# Side-chain chemistry at a minibinder's interface with an oxidoreductase

A surface that mixes charged and nonpolar groups poses a chemical problem: whatever covers it displaces water from both, and must offer each a suitable replacement. The site considered here, on an oxidoreductase from Actinomycetes, set several arginines among aromatic rings, valines and exposed backbone. Its partner was an 85-residue minibinder.

Target sequence: MGLFSRRRRGAAATPADAPTGREARAETLAYLREFVATRVGVEAYVEPRTNVTPTTLMLVATDGEWTRRKVPDERAAAALARDLQIPVYDVQRTGYPQRVRDWNARQRIERQRRAAERA

Starting binder sequence: GEEEEGEEVSEAAIEEVVREIRRTLQEMRREAAVLDPDEVRMEVREVLRKHPGARLEYEITEENILYVADRRGRVWLRYNLLEPQ

Every verdict on binding came from a predicted score for the interface, and the structures too were computed, not measured.

The binder's first helix and the following loop met target R108, I109 and Q112. Its second helix crossed target W66, R68, Y96 and R101, while its first strand lay beside target F4 and V52. A script chose the swaps, and each design was compared with the baseline, the best design up to that point.

## The second helix and the loop before it

The first design, A32T with E39Y, ranked far lower than the starting binder. Binder A32, in the loop, had rested against target R108, and E39, on the second helix, had formed salt bridges with target R108 and R111. The variant could not be placed reliably on the target. Lost charge pairing or crowding by the larger side chains might have been responsible, and neither swap was kept.

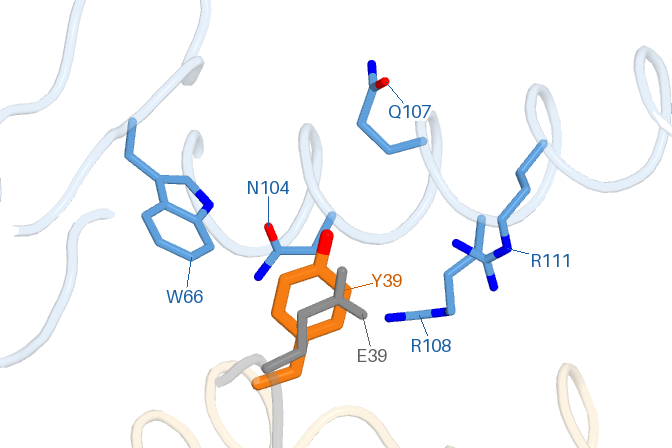
The E39Y swap near target N104, R108 and R111, with the old side chain in gray, the new one in orange and target residues in blue. The close-ups each come from a single predicted structure, whose polar contacts are dashed; the description keeps to bonds found in a majority of the models.

With R45F and E46M, predicted affinity increased. On the second helix, binder R45 had made a salt bridge with target E47 and hydrogen bonds to T53 and Y96; phenylalanine instead lay against target V91, Q92 and Y96. Methionine exchanged a hydrogen bond to the backbone of target Y96 for packing against G95, Y96 and R101, and binder R49 gained a hydrogen bond to the backbone of target R93. Burying nonpolar surface apparently outweighed the lost polar bonds, although each swap's share was unknown. Both entered the baseline.

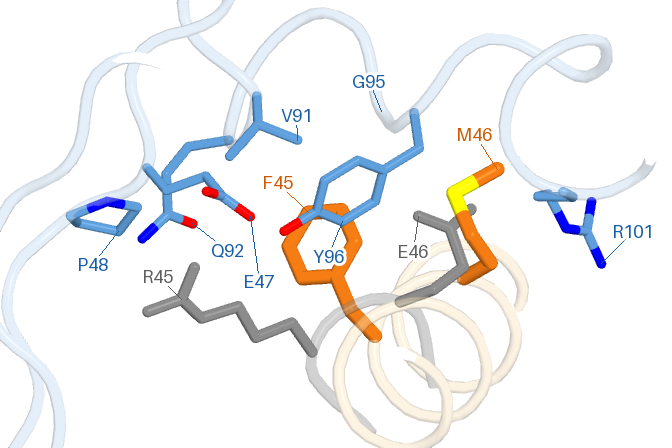
The R45F and E46M swaps among target E47, V91, Q92, G95, Y96 and R101.

Pairing F45L with R49N had a strongly negative predicted effect. The swaps removed the ring beside target Y96 and the long arginine that reached target R93, T94 and G95. No dependable bound arrangement emerged, so insufficient reach by the shorter side chains was only a possible cause.

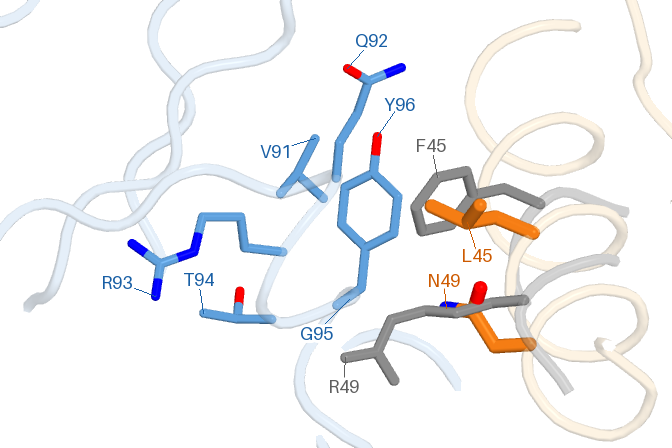
The F45L and R49N swaps along target V91 through Y96.

The design carrying E39K and R49P came out far behind in the prediction. Its position on the target was uncertain, but chemistry suggested two difficulties. Lysine put a positive charge where glutamate had paired with target R108 and R111, while proline removed the side chain bonded to target R93 and could have distorted the second helix.

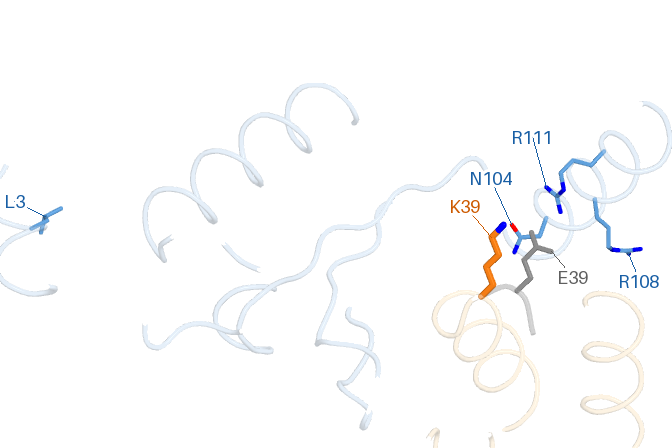
The E39K swap with target N104, R108 and R111.

M46F together with K50Q was far inferior by the score. Binder F46 still touched target Y96 and R101 but met Q98 in place of G95, and neighboring F45 traded target Q92 for G95. Farther away, binder A33 lost its hydrogen bond to target Q112, which binder R30 took up. Position 50 made no lasting contact in either form. A rigid ring may have fitted less well than flexible methionine, though it was not tested alone.

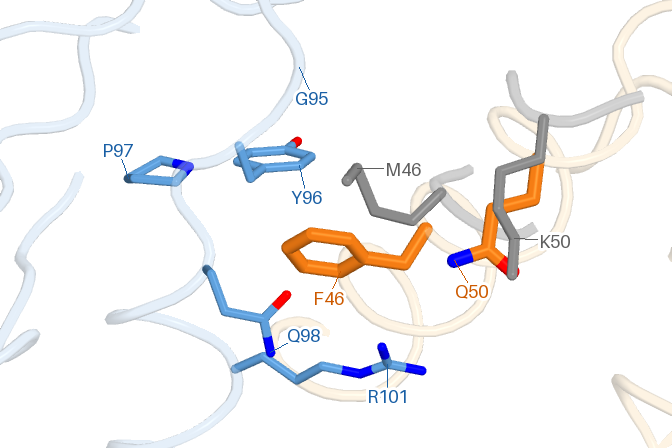
The M46F and K50Q swaps with target G95, Y96, Q98 and R101.

Predicted affinity decreased sharply with D38Y. This aspartate on the second helix had formed a salt bridge with target R68, whereas tyrosine merely leaned against it. The binder shifted and lost contacts with target V52, I109 and Q112, suggesting that the small acid had helped to align the whole interface.

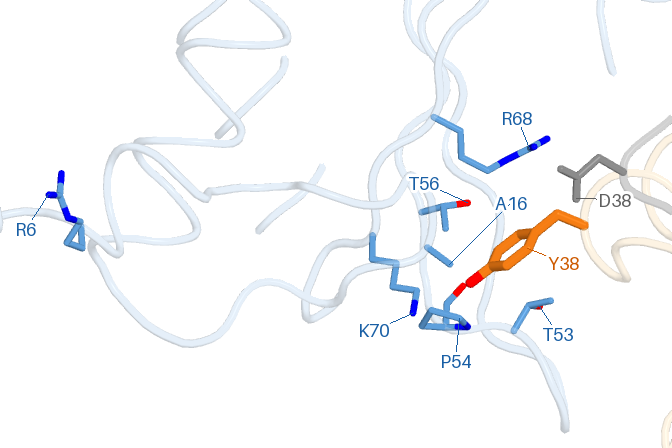
The D38Y swap near target T53, R68 and K70.

## The first helix and first strand

M28E combined with E59V ranked far lower. On the first helix, binder E28 kept methionine's contact with target R108 and added a salt bridge; on the strand, V59 still touched target V52. However, binder E31 lost contact with target I109, and E39 lost its bridge to target R111. A new ion pair thus did not guarantee a better prediction.

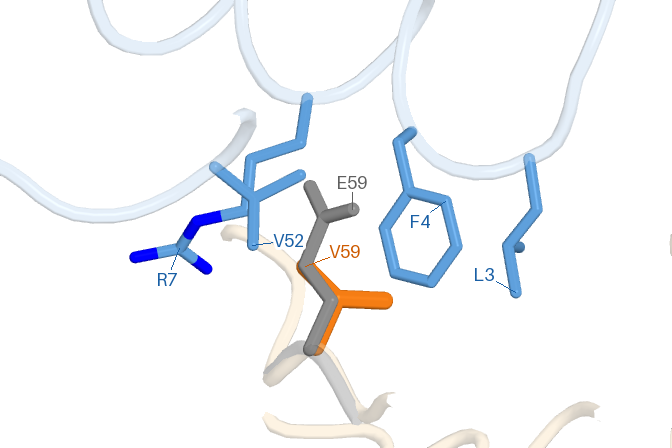
The E59V swap near target F4, R7 and V52, with the old binder laid onto the new pose.

E59K alone left predicted affinity about the same. Lysine lay against target V52 as glutamate had, which implied that charge mattered little at this strand position. The baseline still held only R45F and E46M.

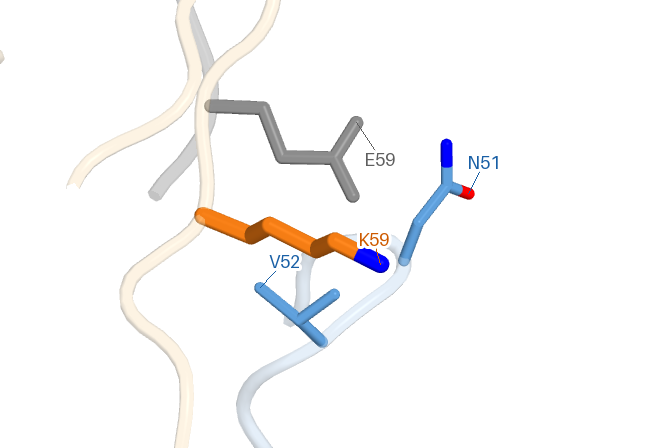
The E59K swap beside target N51 and V52.

## The patch around target Y96

The predicted effect of F45H was large and negative. Histidine remained against target V91 and Y96 and added a hydrogen bond to the V91 backbone, but it no longer met Q92. The smaller, more polar ring probably covered the patch less well and cost more to remove from water.

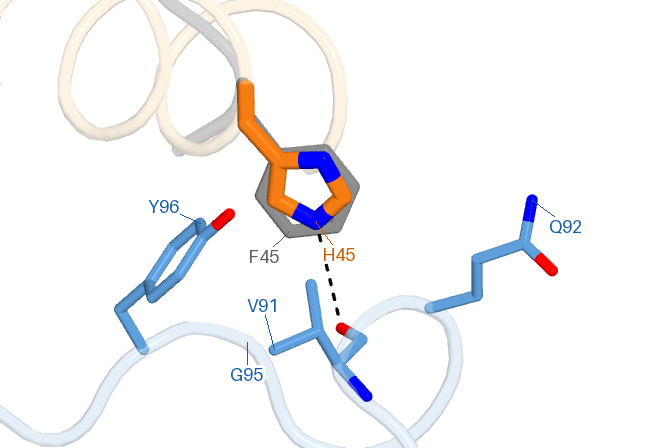
The F45H swap among target V91, Q92, G95 and Y96.

F45Q came out far behind the baseline in the prediction. With a flexible amide replacing the ring that had covered target V91, Q92 and Y96, no trustworthy placement was found. Together with the histidine and leucine designs, this pointed to a preference for a sizable nonpolar ring, and F45 stayed.

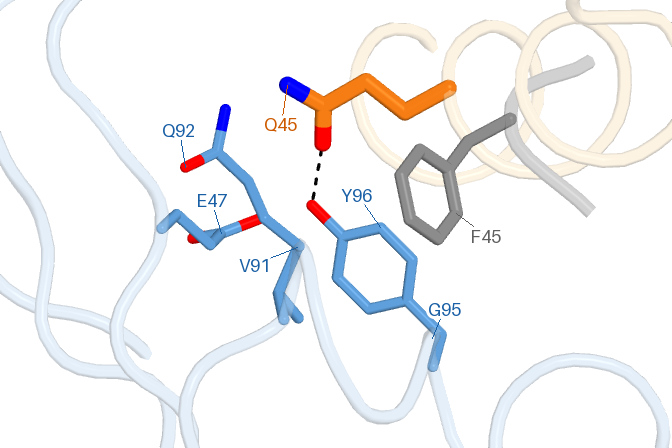
The F45Q swap with target E47, V91, Q92 and Y96.

## Around target R108, R68 and R101

The E31D design was superior by the score. On the first helix, aspartate preserved the salt bridge to target R108 and the contact with I109, and it also packed against R108. Binder M28 gained a backbone hydrogen bond to that arginine, although E39 lost its bridge to target R111. Shortening the acid by one methylene group may have allowed a closer fit around R108. D31 was carried forward.

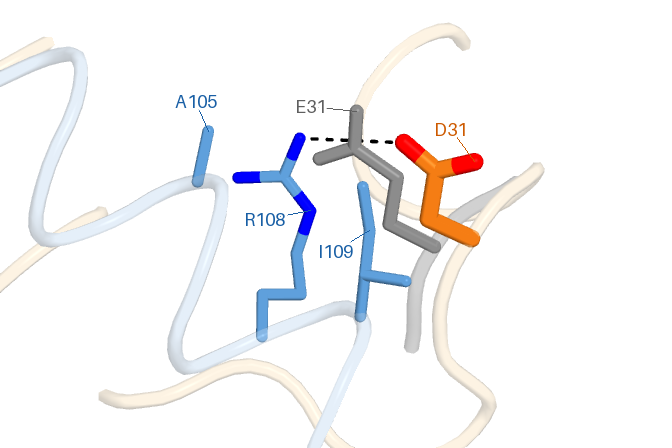
The E31D swap beside target A105, R108 and I109.

R41W with Q59E's reverse, E59Q, ranked higher. Binder R41, on the second helix, had held a positive charge near target R68; tryptophan removed that charge and settled against target T53. Binder Q59 kept the contact with target V52. Less repulsion and added packing offered a plausible explanation, but neither swap was isolated. Both joined the baseline.

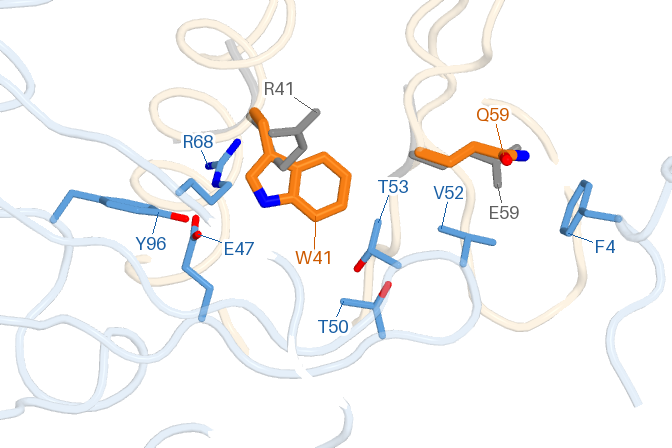
The R41W and E59Q swaps with target V52, T53 and R68.

E43W plus E62K decreased predicted affinity greatly. Binder E43, on the second helix, had formed a salt bridge with target R101, which tryptophan only grazed. Loop position 62 had no persistent target contact before or after. New packing of binder W41 on target T50, and of binder M42 on target M58, evidently did not compensate. The lost bridge was a likely factor, though an indirect effect of K62 remained possible.

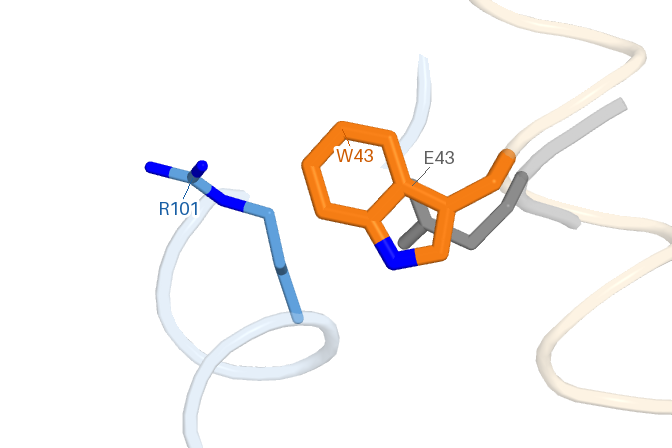
The E43W swap beside target R101.

The design with E43D and V75D was inferior by the score. The shorter acid retained the bridge to target R101, and binder D75, in a loop, formed a new one with target R6, yet the binder shifted on the target. These contacts did not explain the decline, and both swaps were dropped.

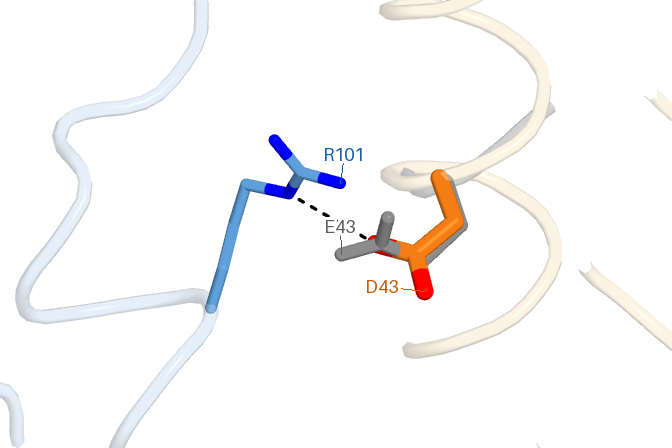
The E43D swap beside target R101.

A33L ranked about level with the baseline. This loop residue bonded to target Q112 through its backbone, and leucine did likewise, so the larger side chain seemed to add nothing. Alanine was retained.

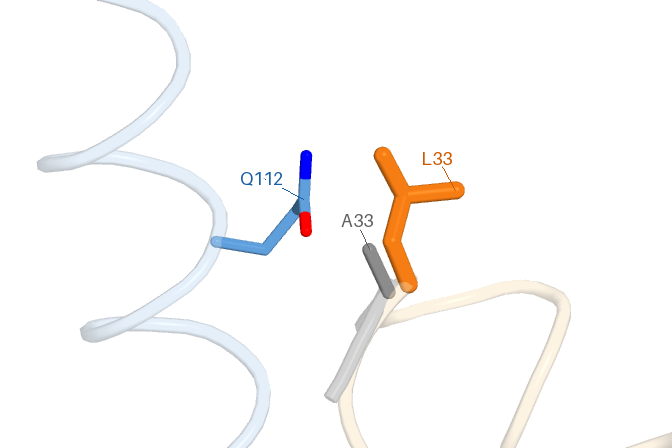
The A33L swap next to target Q112.

For E43Q with R49D, the predicted effect was strongly negative. Glutamine removed the charge that had paired with target R101, and aspartate could not donate arginine's hydrogen bond to the backbone of target R93. Either loss might have mattered, but the modelled complex was too uncertain to show new contacts.

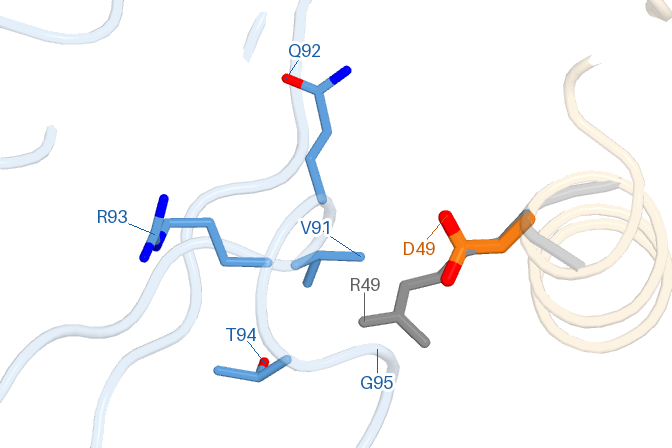
The R49D swap near target R93, T94 and G95, with the variant laid onto the earlier design's pose.

M28R came out far behind in the prediction. Arginine kept methionine's packing and backbone hydrogen bond with target R108, but brought positive charge close to both R108 and R101. Binder M46 also lost contact with target R101. Repulsion probably outweighed the contacts gained by binder W41, R49 and E57.

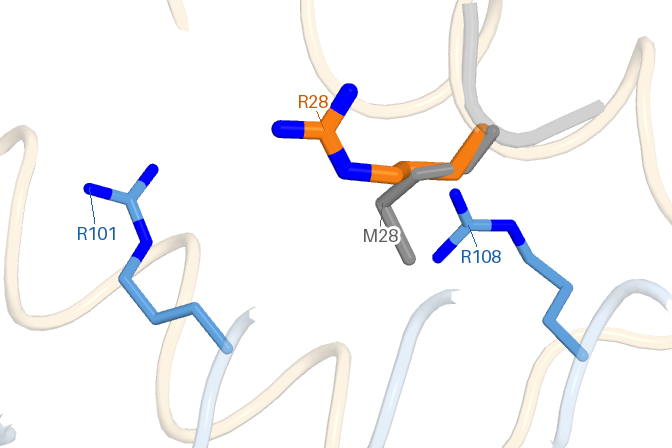
The M28R swap near target R101 and R108.

M28E paired with Q59L was far inferior by the score. Binder E28 touched target R108 without a salt bridge and lost the backbone hydrogen bond, while M46 parted from target R101. Binder L59 reached target F4 as well as V52. Every design with a charge at position 28 had fared poorly, suggesting that neutral methionine suited it better, although glutamate was never tested alone.

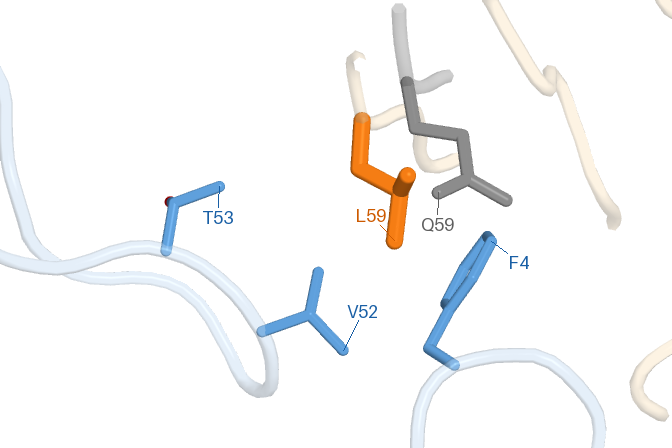
The Q59L swap with target F4, V52 and T53.

## The whole interface

The best design overall carried E31D, R41W, R45F, E46M and E59Q. It ranked far higher than the starting binder, and its interface was predicted with confidence.

Final binder sequence: GEEEEGEEVSEAAIEEVVREIRRTLQEMRRDAAVLDPDEVWMEVFMVLRKHPGARLEYQITEENILYVADRRGRVWLRYNLLEPQ

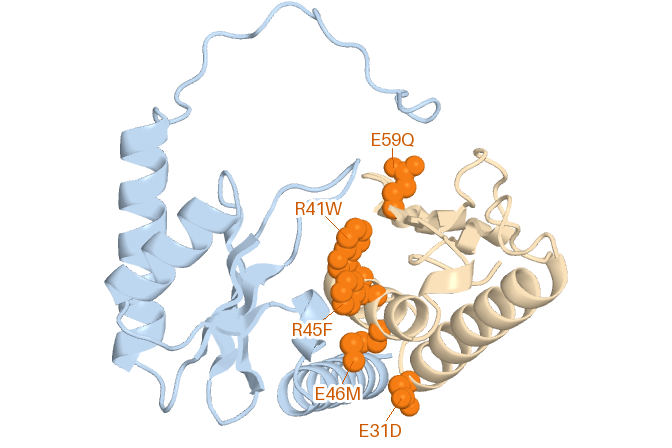
The final complex, with the target in pale blue, the binder in pale orange and the side chains that differ from the start as orange spheres.

The predictions favored a nonpolar center on the binder's second helix, with M42, F45 and M46 around target Y96 and W41 against target T53. Acids flanked it: binder D38 paired with target R68, E43 with target R101, and D31 and E39 with target R108. Neutral M28 beside target R108 and the long R49, reaching the target's R93 backbone, completed the pattern. Single swaps supported the choices at binder positions 28, 31, 38 and 45, whereas those at 39, 41, 43, 46 and 49 rested on paired swaps, and 42 was never varied. Positions 33 and 59 tolerated change.

The predictions disfavored a smaller or polar replacement for F45, a charge at position 28, and designs that gave up R49, put a ring at 46 or removed the acids at 38, 39 or 43. They favored covering the Y96 patch with aromatic and flexible nonpolar side chains while keeping positive charge away from target R68, R101 and R108.